Designing a nanobody against a Paracoccaceae polyketide cyclase

A helix-borne tryptophan is the most distinctive residue of this site on a polyketide cyclase from a Paracoccaceae bacterium. The site also takes in an N-terminal helix, several strands and some loops. All structures and binding effects here come from modelling, and none has been checked by experiment.

Target: MCSDFTSIRQNYDRALVAELPGGRTAYSYDGIDEFWMGLRASFPNAKFEVHHTIGLDEKMLSPRSAIRWSLSGKHDGLGAFGKPTGADVYIMGISHAEFGPRGIRREFTVFDEVAIWKQILLHSGEV

Starting nanobody: QVQLVESGGGLVRPGGSLRLSCAASGSGISFYNLGWYRQAPGKQRELVARITAVGSTNYADSVKGRFTISRDNAKNAVYLQMNSLKPEDTAVYYCNALLAIGLRADYWGQGTQVTVSS

Structure prediction before any mutation:
Amino acid sequence: MCSDFTSIRQNYDRALVAELPGGRTAYSYDGIDEFWMGLRASFPNAKFEVHHTIGLDEKMLSPRSAIRWSLSGKHDGLGAFGKPTGADVYIMGISHAEFGPRGIRREFTVFDEVAIWKQILLHSGEV
Amino acid sequence: QVQLVESGGGLVRPGGSLRLSCAASGSGISFYNLGWYRQAPGKQRELVARITAVGSTNYADSVKGRFTISRDNAKNAVYLQMNSLKPEDTAVYYCNALLAIGLRADYWGQGTQVTVSS
Repeated sequence: MCSDFTSIRQNYDRALVAELPGGRTAYSYDGIDEFWMGLRASFPNAKFEVHHTIGLDEKMLSPRSAIRWSLSGKHDGLGAFGKPTGADVYIMGISHAEFGPRGIRREFTVFDEVAIWKQILLHSGEV
Repeated sequence: QVQLVESGGGLVRPGGSLRLSCAASGSGISFYNLGWYRQAPGKQRELVARITAVGSTNYADSVKGRFTISRDNAKNAVYLQMNSLKPEDTAVYYCNALLAIGLRADYWGQGTQVTVSS
């Protein structure tokens, strides 16, 4: 697989808006890429699984789709969740996208960042 | 997890046509970029055609004008129409699905053999 950046630009409308955990909003290819890379960088060896995909696009307009996913593994990289701690982490997430003619126009991703920090802190004994 | 099964391969003479189908199951395909790859004996797997979740397409130079990729999310399928086939198109053709958003997850079919020979 040769080009994550190529895939992102091909998949997203230039005018995208992504609503992300913690009330964060991204308005650009770089912003949405930074978000996902930051998460993956904290858990670079974790297992990502898509458990379910639901789509509503048979009406020929503004297709919408959602996935339920998980990311599970160790906090063994430096990313959005700070210095690696070795903590076992389980993340359950839902991502929803609205597709326009030029790509994803709106993206919504939800997972519990506080729960991630709780798992990290319990490992370190800081509860 | 999406599961992919290819069909439509076979033996065809040069200049002939085939249509490959890739049926997805276990999950819908609307959140995925889809593609066809091929691998000839002794060669690396190479991209043939790709179609994004929003319908944008890309083709390898060697197949432009001869092959057409399409998708039908309602039927949970992706297709490759192959016209004007040449002996060098002989390969195992694989269907691929790559998640459209930033977390990378991809899935592969087991492949279907296409043989173009006199």

Numbering runs sequentially along each chain, not by an antibody scheme. Mutations are always in the nanobody, and each round is compared with the parent, the best design up to that point.

1. Due to N33M and L98T, the predicted interaction is reinforced. In CDR1, N33 hydrogen-bonds to target N11, whereas methionine lies against target S7 and N11. In CDR3, L98 has no steady partner, but threonine meets target F5 and I8. CDR2 also gains contacts with this N-terminal helix, so fuller coverage of it probably explains the gain. Both mutations carry forward.

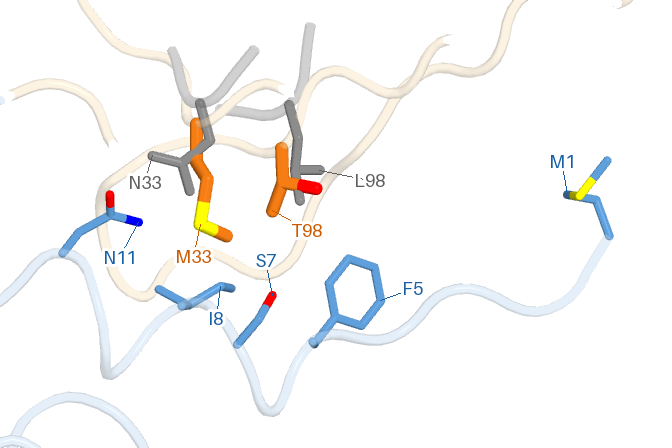
N33M and L98T near target F5, S7, I8 and N11, with old side chains gray, new ones orange and target residues blue. Throughout, dashed lines are the polar contacts of just the one model drawn; the description keeps to bonds found in a majority of the models.

2. If R104K is tested, it is expected to come out behind the parent. This CDR3 arginine rests on target F5 and M37 and forms a salt bridge with target D33, while lysine touches target I8 instead. The charge is the same, which suggests that arginine's reach and shape matter. R104 stays.

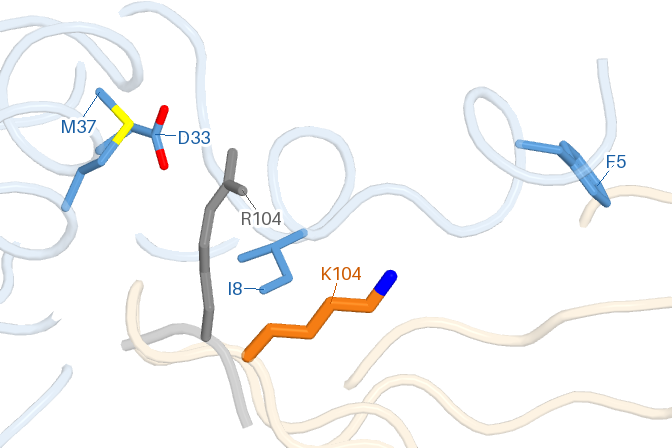
R104K with target F5, I8, D33 and M37.

3. Should A105S be adopted, the target is predicted to be held more weakly. Alanine in CDR3 sits against target F48, which serine only grazes, and several contacts with the target's N-terminal helix disappear. A methyl group probably suits the aromatic ring better than a hydroxyl does. The parent stands.

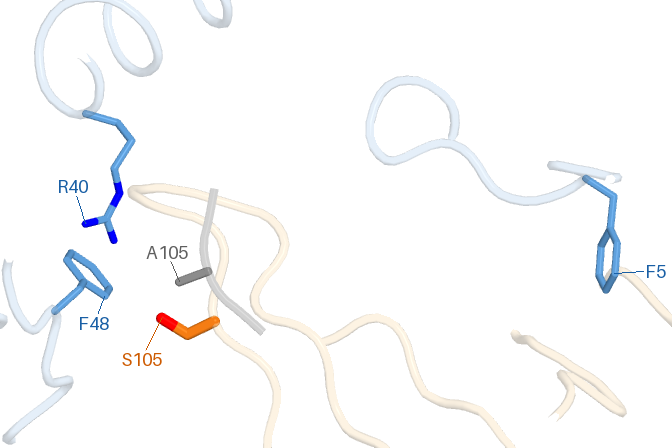
A105S with target F5, R40 and F48.

4. Basically, G28I with F31L pushes predicted binding upward. Both lie in CDR1. Glycine hardly reaches target T53, whereas isoleucine covers target T53 and I54. Leucine keeps the phenylalanine's contacts with target S65, A66 and F99 but gives up I67, S95 and A97. The new strand packing may outweigh that loss, though neither mutation is tried alone. Both join the parent.

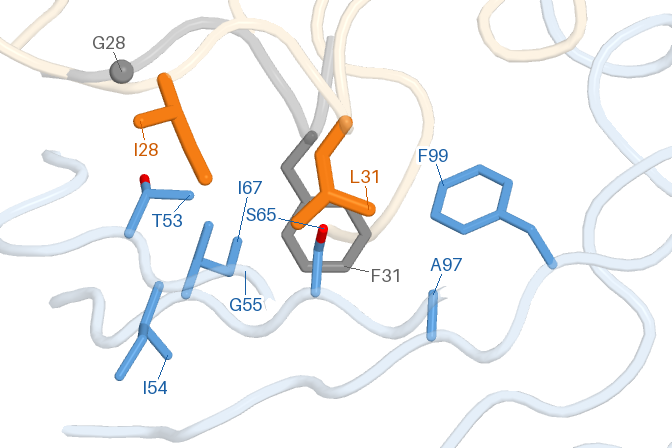
G28I and F31L with target T53, I54, S65, I67 and F99.

5. Due to G102L and L103W, the modelled interaction is severely undermined. In CDR3, G102 only skims the surface, while leucine reaches target W36, F48, I67, W69 and S95. Tryptophan at 103 trades target W36 for L39. Binder A100 loses its backbone hydrogen bond to target Y12, and binder R104 approaches the like-charged target R40. The added bulk may distort the loop, and the pair is dropped.

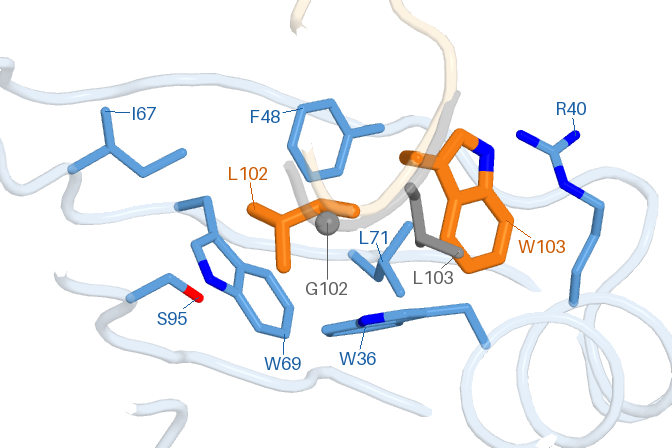
G102L and L103W with target W36, R40, F48, I67 and W69.

6. If S30L and R104F are tested together, they are predicted to trail the parent. In CDR1, a hydrogen bond to target S65 gives way to packing against target P63, S65 and F99. Phenylalanine at 104 leaves target F5 and D33 for W36, L39, R40 and F48. The nonpolar contacts apparently fail to repay the lost hydrogen bonds and salt bridge, so neither mutation is kept.

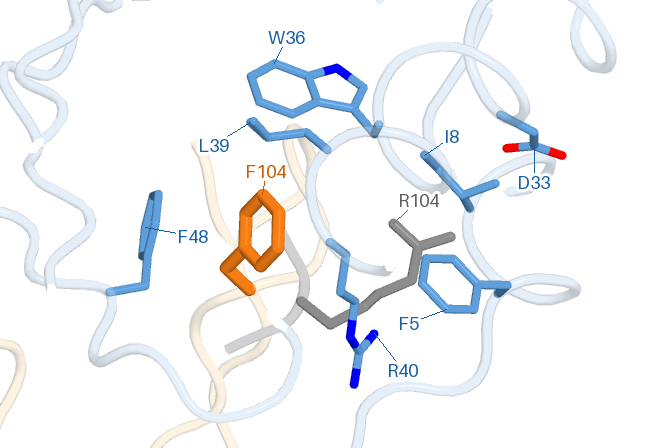
R104F with target F5, D33, W36, L39, R40 and F48.

7. Should A100V be adopted, the model has the target held more tightly. Both alanine and valine touch target N11 and make a backbone hydrogen bond to target Y12. Nearby, binder I101 gains target H96, while binder L99 loses target I67. The contacts don't clearly explain the gain, though valine may fill the space more snugly. V100 carries forward.

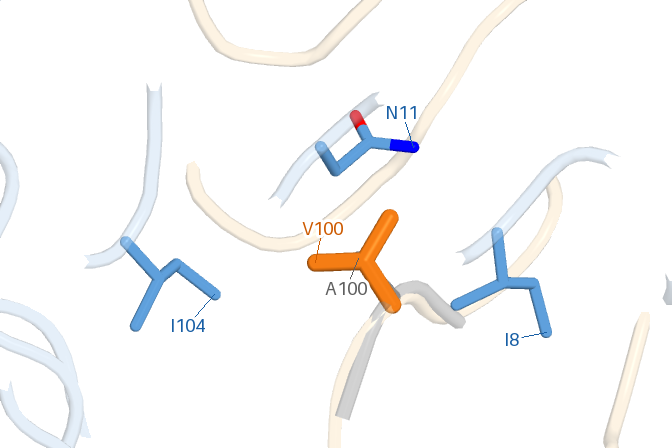
A100V with target I8, N11 and I104.

8. Basically, V54N with I101L pushes computed binding downward. In CDR2, asparagine exchanges valine's contact with target F99 for a hydrogen bond to the backbone of target P101. In CDR3, leucine retains target S95, H96, A97 and E107 but misses I67. Either loss of hydrophobic contact could be responsible, and the parent is unchanged.

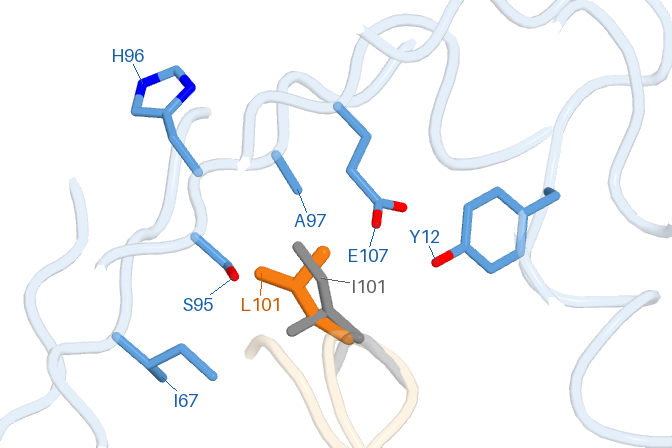
I101L with target I67, S95, H96, A97 and E107.

9. Due to M33N, the predicted interaction is undermined. Restoring the starting residue replaces methionine's packing along target S7, I8 and N11 with hydrogen bonds to target S7 and N11. Such bonds must compete with water, so they may be worth less here than nonpolar coverage. This round supports M33 in its own right, and it stays.

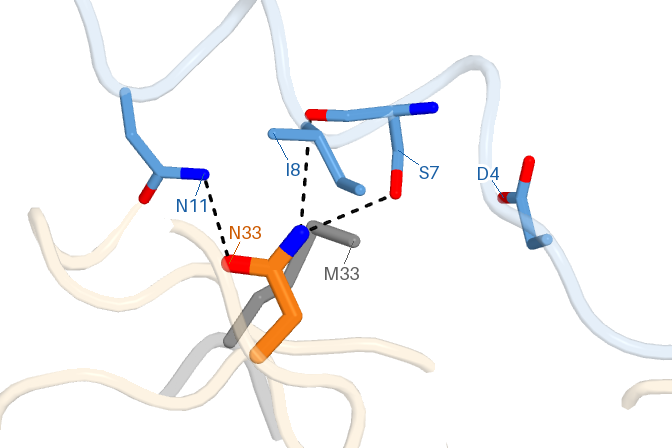
M33N with target D4, S7, I8 and N11.

10. If L99Y is tested, it is expected to finish far behind the parent. This CDR3 leucine leans on target F48, whereas tyrosine lies against target V50 and I67 and hydrogen-bonds to target T53. Binder I101 also loses target H96. Leaving the phenylalanine or accommodating a larger ring may cost more than the new contacts return. L99 remains.

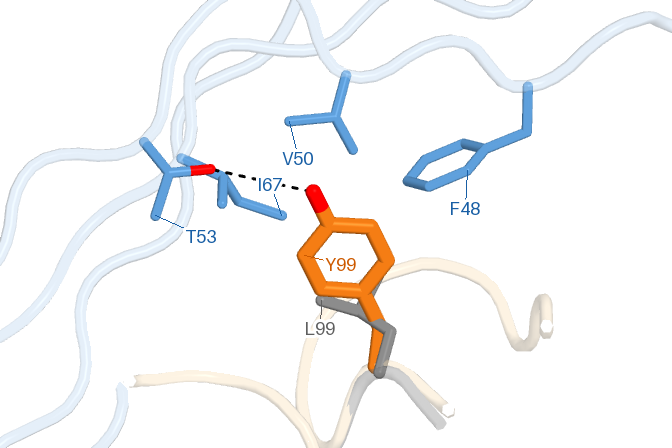
L99Y with target F48, V50, T53 and I67.

11. Should V100W be adopted, the target is predicted to be held far more weakly. Tryptophan leaves target N11 and spreads over target I67, S95, H96, A97, I104 and E107. The nanobody shifts, and CDR1 loses the S27 hydrogen bond and I28 packing around target T53 and I54. The ring is probably too large for the parent's arrangement, and it is rejected.

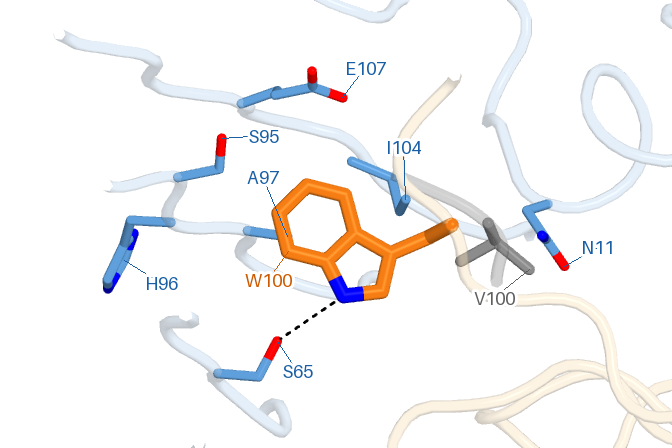
V100W with target N11, S95, H96, A97, I104 and E107.

12. Basically, L103R sends predicted binding downward. Leucine nestles among target W36, R40, F48 and L71. Arginine keeps all but the last, and brings its positive charge close to target R40. Repulsion in a largely hydrophobic patch is a plausible cause, and L103 is retained.

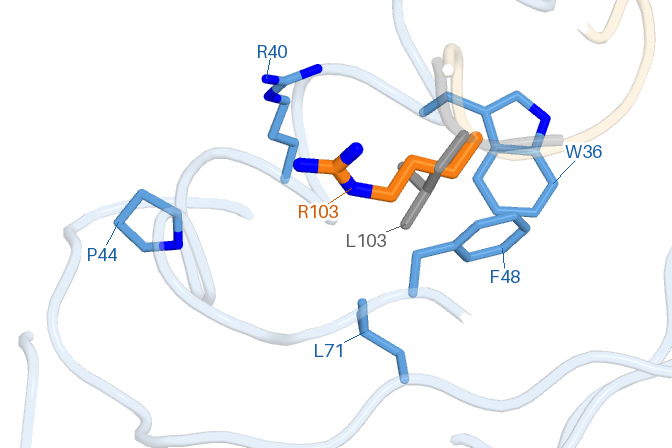
L103R with target W36, R40, F48 and L71.

13. Due to V100L, the modelled interaction is weakened. Leucine preserves valine's contact with target N11 and the backbone bond to target Y12, yet binder S27 and I28 lose their hold on the target's T53 and I54 stretch. Even modest extra bulk here seems to disturb CDR1. Valine stays.

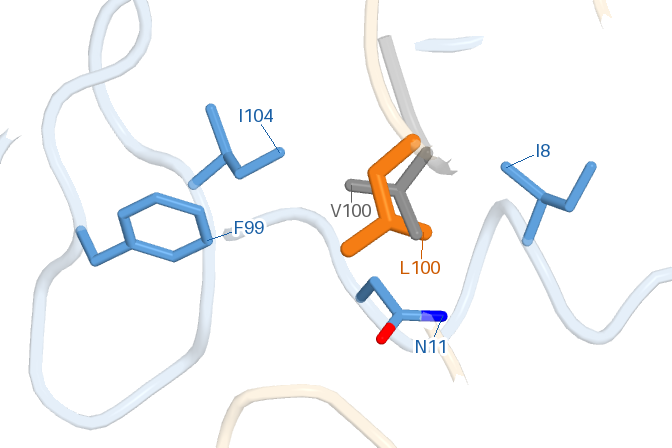
V100L with target I8, N11, F99 and I104.

14. If I101V and D106S are tested, they are expected to come out about level with the parent. The shorter valine keeps target I67 and E107 but loses S95, H96 and A97. Serine at 106, also in CDR3, still touches target F5 and adds a hydrogen bond to target S3. The effects may cancel, or both may be small. Neither mutation is taken up.

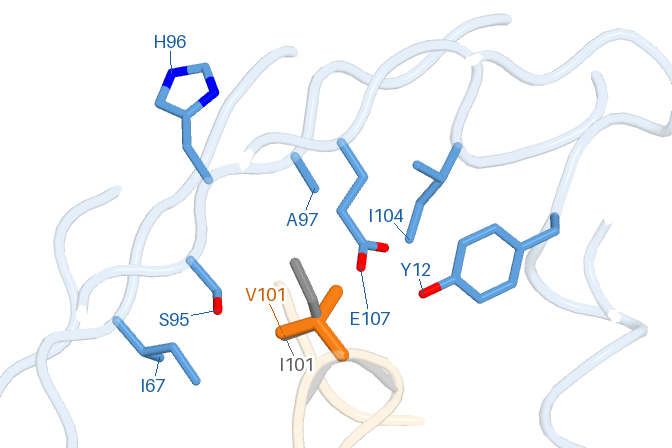
I101V with target I67, S95, H96, A97 and E107.

15. Should I101G be adopted, the predicted hold on the target becomes far weaker. Isoleucine spans target I67, S95, H96, A97 and E107. With glycine, the nanobody cannot be placed reliably, so there are no new contacts to interpret. Removing the side chain probably costs an anchor and loosens the loop. I101 is kept.

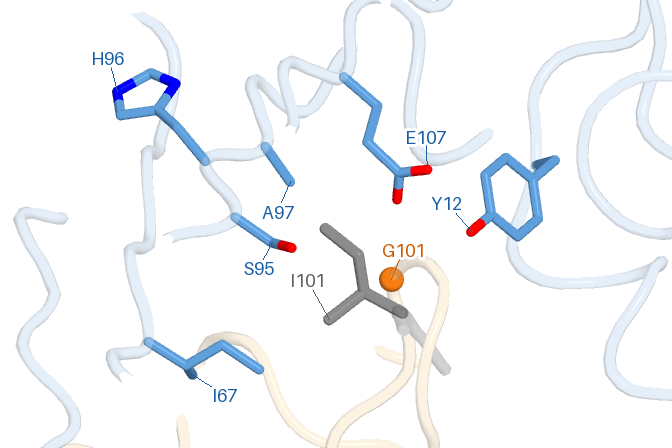
I101G with target Y12, I67, S95, H96, A97 and E107.

16. Basically, V54A with V100G drives computed binding sharply downward. Valine at 54 rests on target F99 and G103, while alanine merely brushes the target loop from G100 to G103. Glycine at binder position 100 has no side chain to pack, and its backbone bond moves from target Y12 to N11. The nanobody repositions, and binder R50 and T98 lose contacts near the target's N-terminus. Either truncation may contribute, and both are discarded.

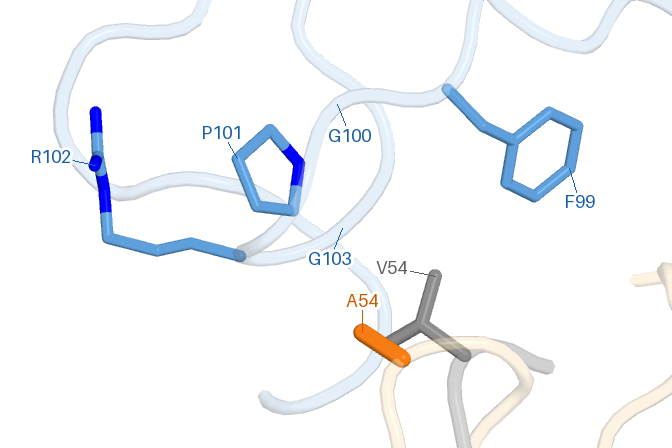
V54A with target F99, G100, P101, R102 and G103.

17. Due to V100W and L103M, the predicted interaction is badly undermined. Tryptophan again leaves target N11 for the strands, while methionine loses target W36 and F48 and gains a backbone hydrogen bond to target R40. The nanobody shifts and sheds the same S27 and I28 contacts as in round 11, so tryptophan alone could account for much of the damage. The parent stands.

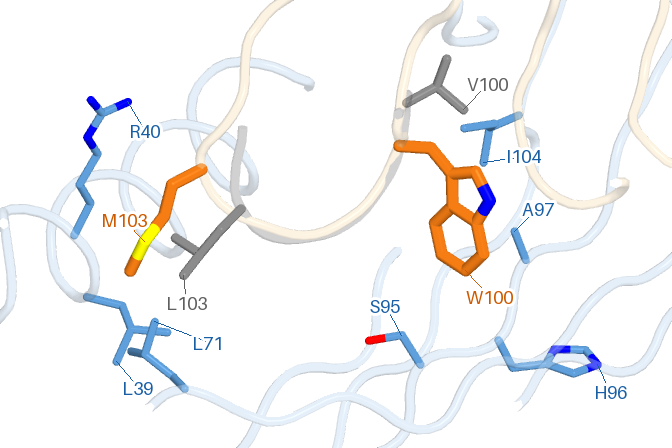
V100W and L103M with target R40, L71, S95, A97 and I104.

The best design overall is the parent from round 7, carrying G28I, F31L, N33M, L98T and A100V. It is predicted to bind far better than the start, and its interface is modelled with confidence.

Final nanobody: QVQLVESGGGLVRPGGSLRLSCAASGSIISLYMLGWYRQAPGKQRELVARITAVGSTNYADSVKGRFTISRDNAKNAVYLQMNSLKPEDTAVYYCNATLVIGLRADYWGQGTQVTVSS

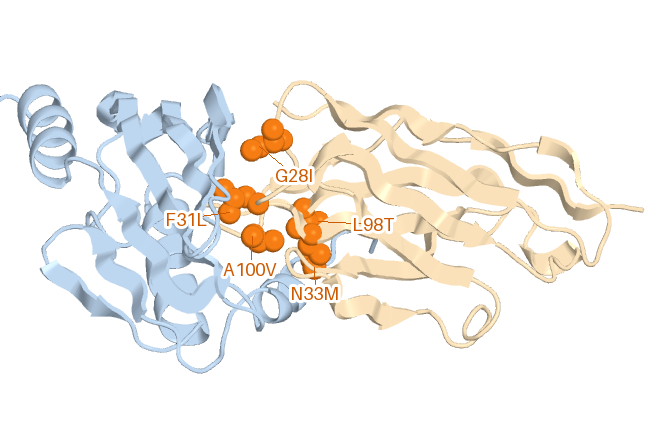
The final complex, with the target pale blue, the nanobody pale orange and side chains that differ from the start as orange spheres.

The predictions favor a binder whose CDR3 carries the interface with moderately sized aliphatic side chains: L99 on target F48, I101 across the strands around target I67 and H96, and L103 beside target W36. Position 100 is sensitive to size, with valine ahead of alanine, leucine and tryptophan. Arginine is preferred at 104, where it pairs with target D33, and alanine at 105.

Around that core, the models favor M33 and T98 against the target's N-terminal helix, I28 and L31 on its strands, and V54 by target F99, with binder S27 and S30 supplying hydrogen bonds. Of these, only M33 is tested on its own. The predictions argue against large aromatics at 99 or 100, combined bulk at 102 and 103, glycine at 101, and positive charge next to target R40.